# Tuning a minibinder against a Proteus YhcH/YjgK/YiaL protein

Our target is a YhcH/YjgK/YiaL family protein from Proteus: MIIGNISKIKNLNKILFNILSENSLSMESLKLANTGTYRPENKDWFYMITSEKPGKPEEKIAEFHHKYIDIQMVISGCEDIYYSLNEIDKMDIIEKGPDLFFLPNHDNNQKVTLFEGDFAVFFPSEVHKPMCIGAKTSDVIKKVVVKIPV

We start from this 93-residue minibinder: MRRRRIRTLRDLLERARERFPDLFELIRTGEGEPTEAKEIMFRYIVSLLIKYSERRGGELSPDEVEELREIGELDFDEALRRFREFLRRIRRQ

The predicted pose of the binder on its target:
Amino acid sequence: MIIGNISKIKNLNKILFNILSENSLSMESLKLANTGTYRPENKDWFYMITSEKPGKPEEKIAEFHHKYIDIQMVISGCEDIYYSLNEIDKMDIIEKGPDLFFLPNHDNNQKVTLFEGDFAVFFPSEVHKPMCIGAKTSDVIKKVVVKIPV
Amino acid sequence: MRRRRIRTLRDLLERARERFPDLFELIRTGEGEPTEAKEIMFRYIVSLLIKYSERRGGELSPDEVEELREIGELDFDEALRRFREFLRRIRRQ
Repeated sequence: MIIGNISKIKNLNKILFNILSENSLSMESLKLANTGTYRPENKDWFYMITSEKPGKPEEKIAEFHHKYIDIQMVISGCEDIYYSLNEIDKMDIIEKGPDLFFLPNHDNNQKVTLFEGDFAVFFPSEVHKPMCIGAKTSDVIKKVVVKIPV
Repeated sequence: MRRRRIRTLRDLLERARERFPDLFELIRTGEGEPTEAKEIMFRYIVSLLIKYSERRGGELSPDEVEELREIGELDFDEALRRFREFLRRIRRQ
């Protein structure tokens, strides 16, 4: 897991830096963009922009993926993402869709709070519980999720 | 508690190998698709090894830590070859 801010990316590895330097992923562009799925030409990665109300942590289910690296960045609002460094209990895994695995009983005992321009990078098998009510109440969180195929 | 403790460089490498099996197969054999995601994961692992060694001196020599820094700057194909050789050498300890 990597945590950062879009204004301070020059110390990232060159591939992440290049992705996050795309004009379509600038905060200026993202703030104007509609919700939806975007597939830039000649890129293997894609991104999704959503605008949704966060929920209470106890009402959310932790998830992980195998086929993608996720970059999750807040465009507007404040998001808590809970996570865990604990090993996954394979008996708790529920596959809910293509490359979407749920852990309803996992102890997600750590969190990161993301403000505008903050991002988290989740590698394959990294457990995260996103869209939780953050330190500052927001009616709606606008965010982008970049999906980089492994 | 089900948290795996990282106490040695070997523990860090074992955890990385379990989490990124396709990357470590590419490292071991040189076969497989060198995707952008594999390069991201590779450079992340190299950075973790450097940070671990800087905090926990004594497992790697200063020359070995500098070799990791050099590997982190190489083009991916060459970095994979050099890292494979690096891993073979530190296993002989």

Let's look at the site. The target offers a hydrophobic patch built from helical I15 and L16, strand residues I2, I69 and I148, and loop residues F123, P124 and V150. Around it lie its polar N13, K14, E87 and E126. The binder lays helix 3 across the patch, while its N-terminal loop and helix 1 reach the glutamates.

Every structure and outcome here is computed, by comparing how well predicted interfaces score, and none is measured. Each trial modifies the best design so far, which we call the baseline.

## 1. R4H, K38D and I40P

Together these changes score far below the starting design, and the model cannot place the binder with confidence. Binder R4 had formed a salt bridge with target E87, K38 had grazed target V150, and I40 had nestled among the target's I15, L16, I69, F123 and I148. Proline is a natural suspect, since it disrupts helices and would do so at the center of the interface.

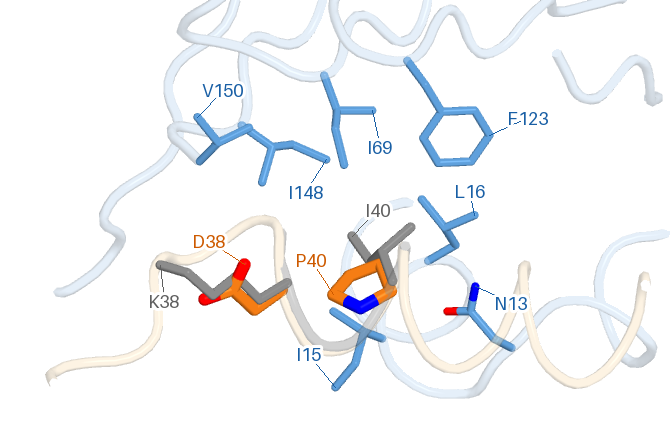
Binder changes I40P and K38D are overlaid on the earlier pose near target I15, F123 and V150, with old side chains gray, new ones orange and target residues blue. Throughout, dashed lines are the polar contacts of just the one model drawn; some don't hold up in repeat predictions, and the text doesn't count them.

## 2. R19K and E36I

This pair is predicted to be helpful and becomes the baseline. In binder helix 1, lysine keeps arginine's salt bridge to target E126. In helix 3, a glutamate resting against target I15 becomes an isoleucine that brushes the target's I15, I19, D44 and I148. Removing a charge from these mostly oily surroundings may help. Binder I40 also gains a backbone hydrogen bond to target N13, although binder Y44 loses one to target M1.

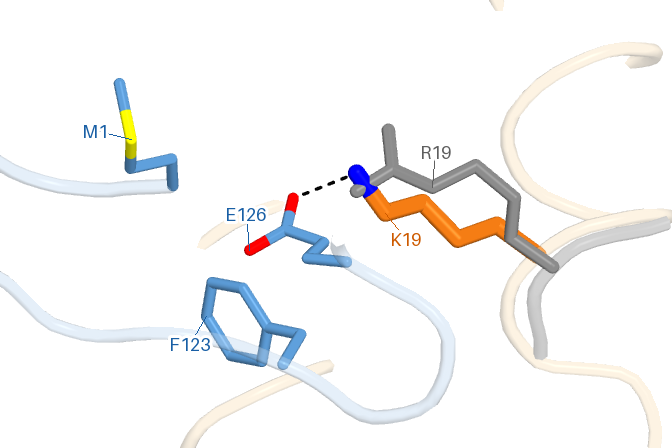
Binder change R19K is shown with target M1, F123 and E126.

## 3. S47L and E73Q

These changes are predicted to be harmless, scoring about level with the baseline, which stays. Leucine at binder position 47 just reaches target L12, where serine had no stable contact. In helix 4, glutamine skims target K14 much as glutamate did. Both side chains appear peripheral.

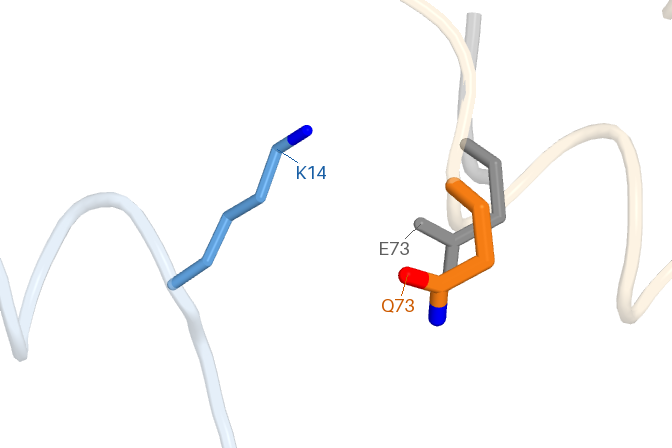
Binder change E73Q is shown beside target K14.

## 4. K19R, A37S and E73Q

Here the variant scores below the baseline. Binder R19 keeps the salt bridge to target E126 but loses lysine's close packing. Alanine 37, in helix 3, had fitted against target I69 and V150, and serine retains only V150. E73Q was tolerated a moment ago, so suspicion falls on the arginine, or on serine's hydroxyl in a nonpolar spot.

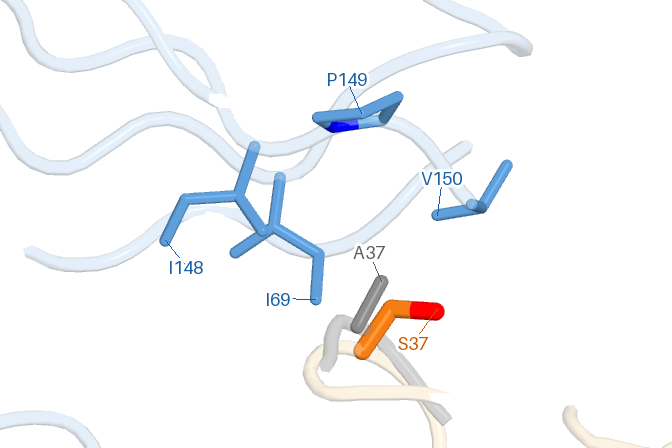
Binder change A37S is shown among target I69, I148, P149 and V150.

## 5. I40R and L74I

The prediction is that this pair is very harmful, and no reliable binding arrangement emerges. Binder L74, in a loop, had only glanced off target K14, whereas I40 had filled the hydrophobic center. Forcing a long, charged arginine into that space is the likelier problem.

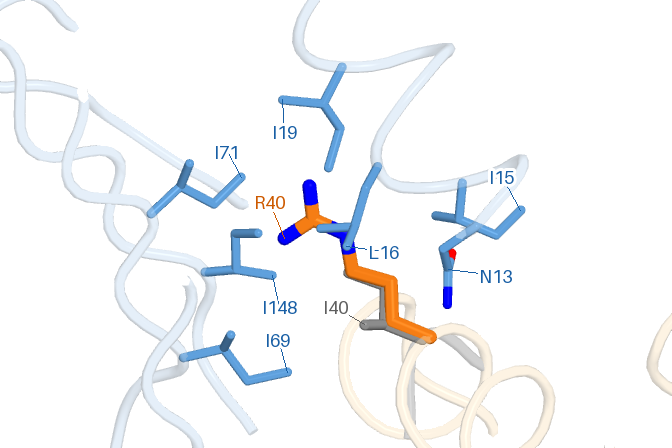
Binder change I40R is overlaid on the earlier pose near target I15, L16, I69 and I148.

## 6. P34V, E39Q and R43Y

This combination scores above the baseline, and we carry all three changes forward. Binder R43 had held its positive charge close to target K14. Tyrosine removes that repulsion and lies against both K14 and I15 of the target. Binder Q39 keeps glutamate's contact with I15, and position 34 makes no lasting contact either way.

Now notice the neighbors. Target K14 gains a salt bridge from binder D75 and a hydrogen bond involving the backbone at binder L74, while binder I36 settles against target I148. Relieving the repulsion plausibly lets this edge close up, though R43Y is not tested alone.

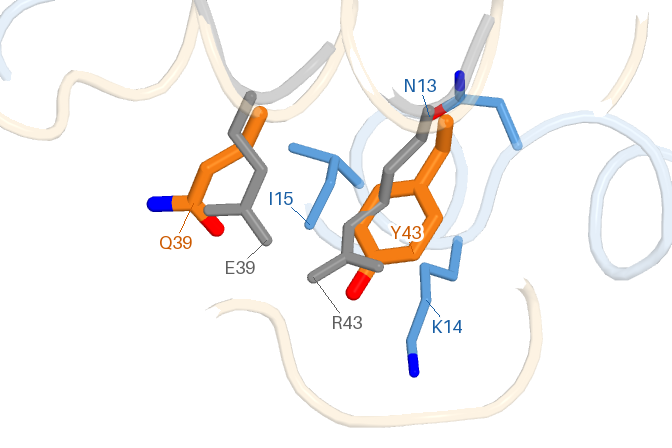
Binder changes R43Y and E39Q are shown with target N13, K14 and I15.

## 7. K19L, A37S and D75L

The score falls far below the baseline. The leucines at binder positions 19 and 75 cannot form the salt bridges to target E126 and K14. Binder S37 keeps alanine's contacts this time and adds a hydrogen bond to the backbone of target P149, so the lost charge pairs are the more apparent cost.

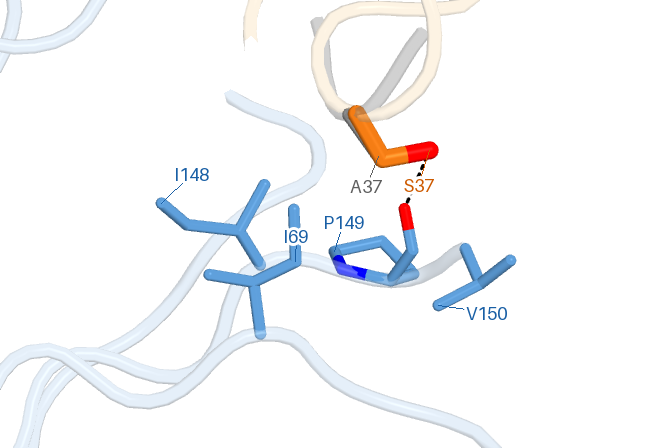
Binder change A37S is shown with target I69, P149 and V150.

## 8. M1R and F20R

These changes are predicted to be strongly harmful. Binder F20, in the loop after helix 1, had rested against target F123, whereas arginine merely grazes target V150. The binder shifts, separating its K19 from target E126 and its R3 from target L85. Binder position 1 gives up only a faint contact with target E87, so the missing aromatic ring probably matters more.

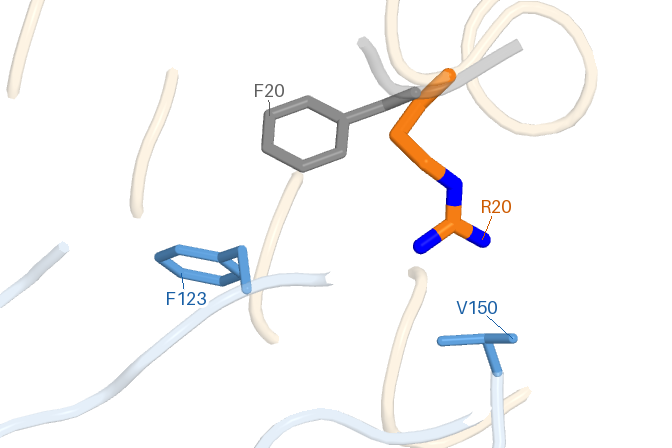
Binder change F20R is shown near target F123 and V150.

## 9. R2Q, R15M and Y44R

This variant lands below the baseline. In helix 3, binder R44 keeps tyrosine's contacts with target I2 and F123 and adds a hydrogen bond to the backbone of target M1. Binder Q2 gains a backbone hydrogen bond with target E87, and position 15 stays clear of the target. The local contacts do not explain the drop, but binder K19 does lose its salt bridge to target E126.

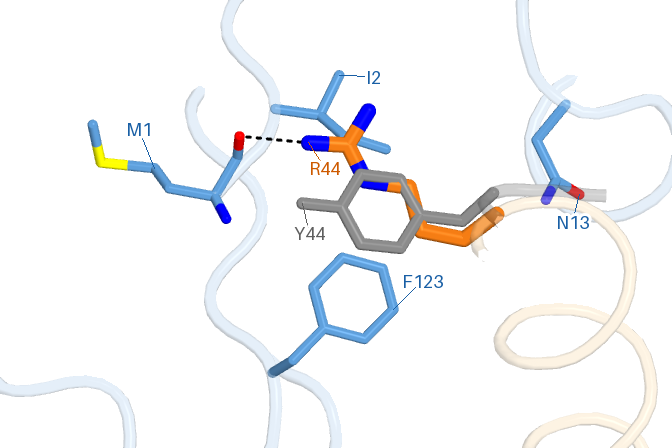
Binder change Y44R is shown with target M1, I2 and F123.

## 10. M1K, M41Y and Y43L

A harmful effect is predicted for this set. Binder M41, in helix 3, had reached the target's I69, F123, P124 and V150, while tyrosine meets only F123. Binder L43 trades target I15 for N13, and position 1 drifts clear. Binder F20 also leaves target F123, and binder D75 loses its salt bridge to target K14. The cost may lie in these wider rearrangements.

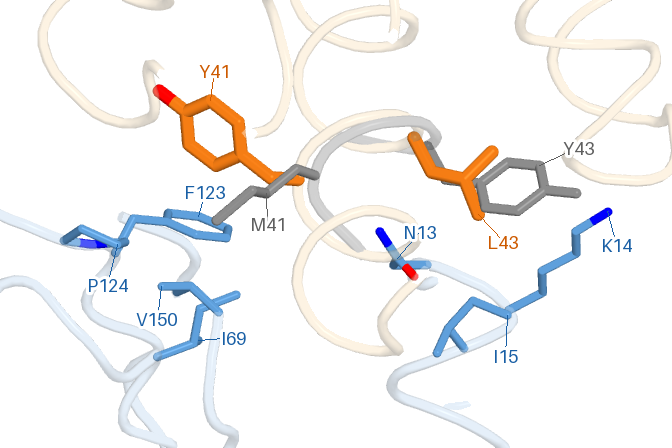
Binder changes M41Y and Y43L are shown with target K14, I15, I69 and F123.

## 11. A37R and L74R

The two arginines score far below the baseline, leaving the binder's placement uncertain. Binder A37 had sat snugly against target I69 and V150, where there seems to be little room for a large charged group. Binder L74 had hydrogen-bonded to target K14, so arginine there could also introduce repulsion.

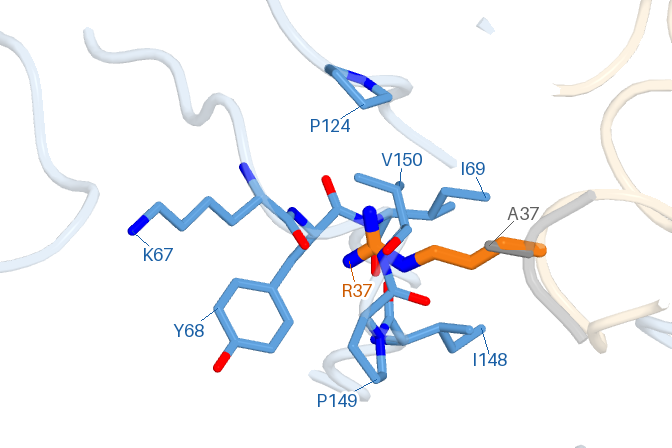
Binder change A37R is overlaid on the earlier pose near target I69, P124 and V150.

## 12. F20Y and Q39I

This pair is predicted to be very harmful. Binder I39 contacts target I15 as glutamine did, but Y20 keeps only a light touch on target F123. Binder K19 lets go of target E126, and binder M41 of target I69. The added hydroxyl may unsettle the loop, or the branched isoleucine may disturb helix 3.

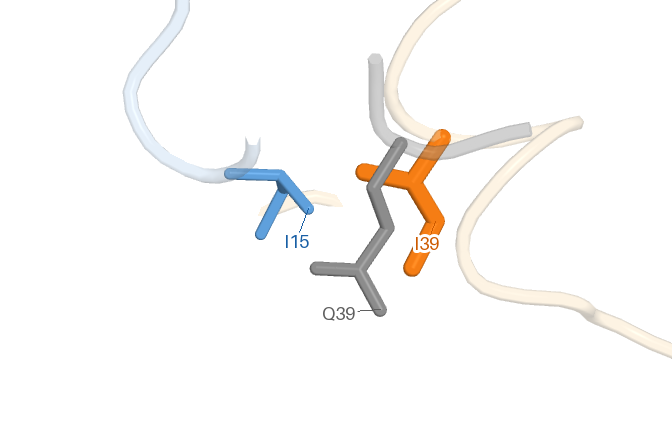
Binder change Q39I is shown beside target I15.

## 13. M41E and D75E

These changes are predicted to be harmless, with a roughly unchanged score, and we keep the existing baseline. Binder E75 preserves the salt bridge to target K14. Binder E41, however, retains only target F123 from methionine's broad footprint. The contacts do not explain this tolerance, which cautions us against blaming trial 10 on lost methionine packing alone.

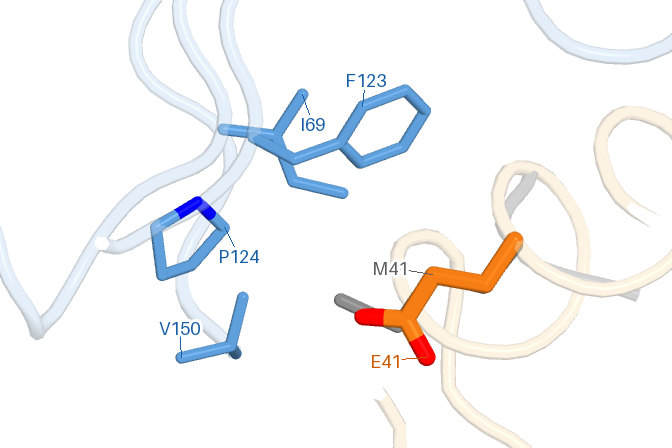
Binder change M41E is shown with target I69, F123, P124 and V150.

## 14. R4Y, F20M and Y44F

The result scores below the baseline. Binder F44 preserves tyrosine's contacts with target I2 and F123, and position 4 loses only a glancing contact with target E87. Binder M20 leaves target F123 for P124 and V150, while binder M41 loses target I69 and P124. Hydrophobicity alone may not be enough at position 20.

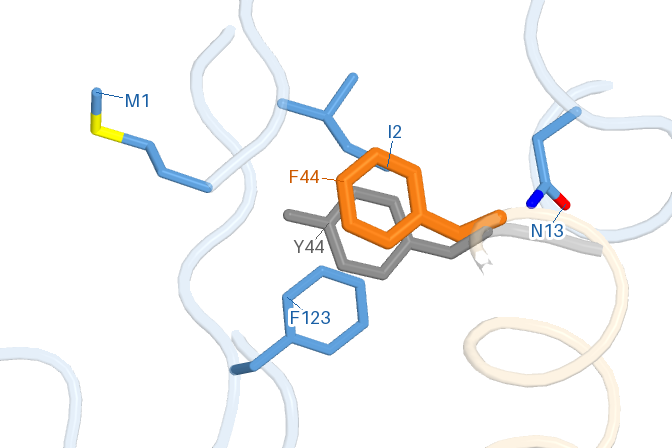
Binder change Y44F is shown with target I2 and F123.

## 15. M1E, I40F and Y43L

Here the predicted harm is large, and the model finds no convincing way to seat the binder. Phenylalanine is hydrophobic like binder I40, but its broad ring may not fit among target I15, L16 and I69, suggesting that shape matters too. The variant also removes the binder's tyrosine beside target K14 and puts a negative charge near target E87.

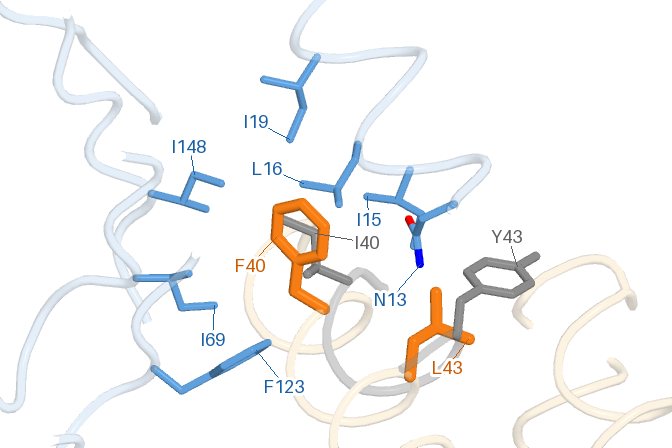
Binder changes I40F and Y43L are overlaid on the earlier pose near target I15, L16, I69 and F123.

## 16. K19R and F20K

This pair comes in below the baseline. Binder R19 abandons target E126 and only brushes target E87, while K20 exchanges phenylalanine's contact with target F123 for a slight one with V150. Farther away, binder E73 and L74 lose their backbone hydrogen bonds to target K14, so the disturbance seems to spread across the site.

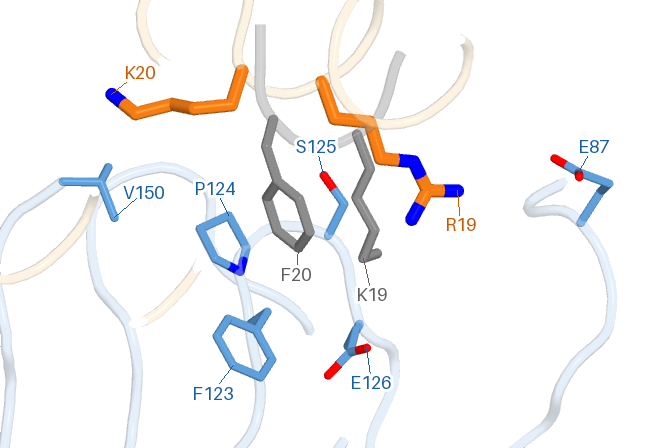
Binder changes K19R and F20K are shown with target E87, F123, E126 and V150.

## 17. K19R, Q39V and Y44F

These changes are predicted to be strongly harmful. Binder V39 still meets target I15, and F44 still meets target I2 and F123. But binder R19 hydrogen-bonds to the backbone of target P124 instead of pairing with E126, and binder D75 parts from target K14. As in trial 7, losing both salt bridges accompanies a large drop.

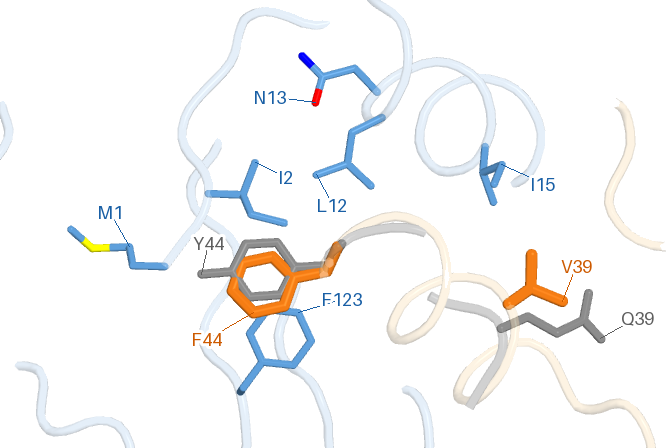
Binder changes Y44F and Q39V are shown with target I2, I15 and F123.

## The resulting design

The best design comes from trial 6 and carries R19K, P34V, E36I, E39Q and R43Y. It scores above the start, with a confidently predicted interface.

Its sequence is: MRRRRIRTLRDLLERAREKFPDLFELIRTGEGEVTIAKQIMFYYIVSLLIKYSERRGGELSPDEVEELREIGELDFDEALRRFREFLRRIRRQ

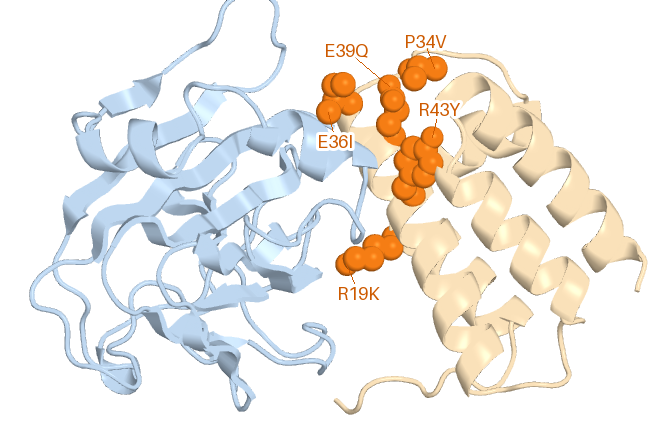
The whole final complex shows the target in pale blue and the binder in pale orange, with side chains that differ from the start as orange spheres.

So what does this target want? With changes always tested in groups, each preference is an inference. The predictions favor an intact binder helix 3 with isoleucine at 40 in the hydrophobic center, a small alanine at 37 against target I69 and V150, and isoleucine at 36 beside target I148. Binder F20 and Y44 supply aromatic contacts to target F123, while position 41 appears more forgiving than its contacts suggest.

At the rim, they favor binder lysine 19 opposite target E126, an acidic side chain at 75 opposite target K14, and neutral Y43 and Q39 over target I15. They argue against proline, charge or extra bulk at binder position 40, a large side chain at 37, branched replacements at 39, replacing F20, and positive charge beside target K14.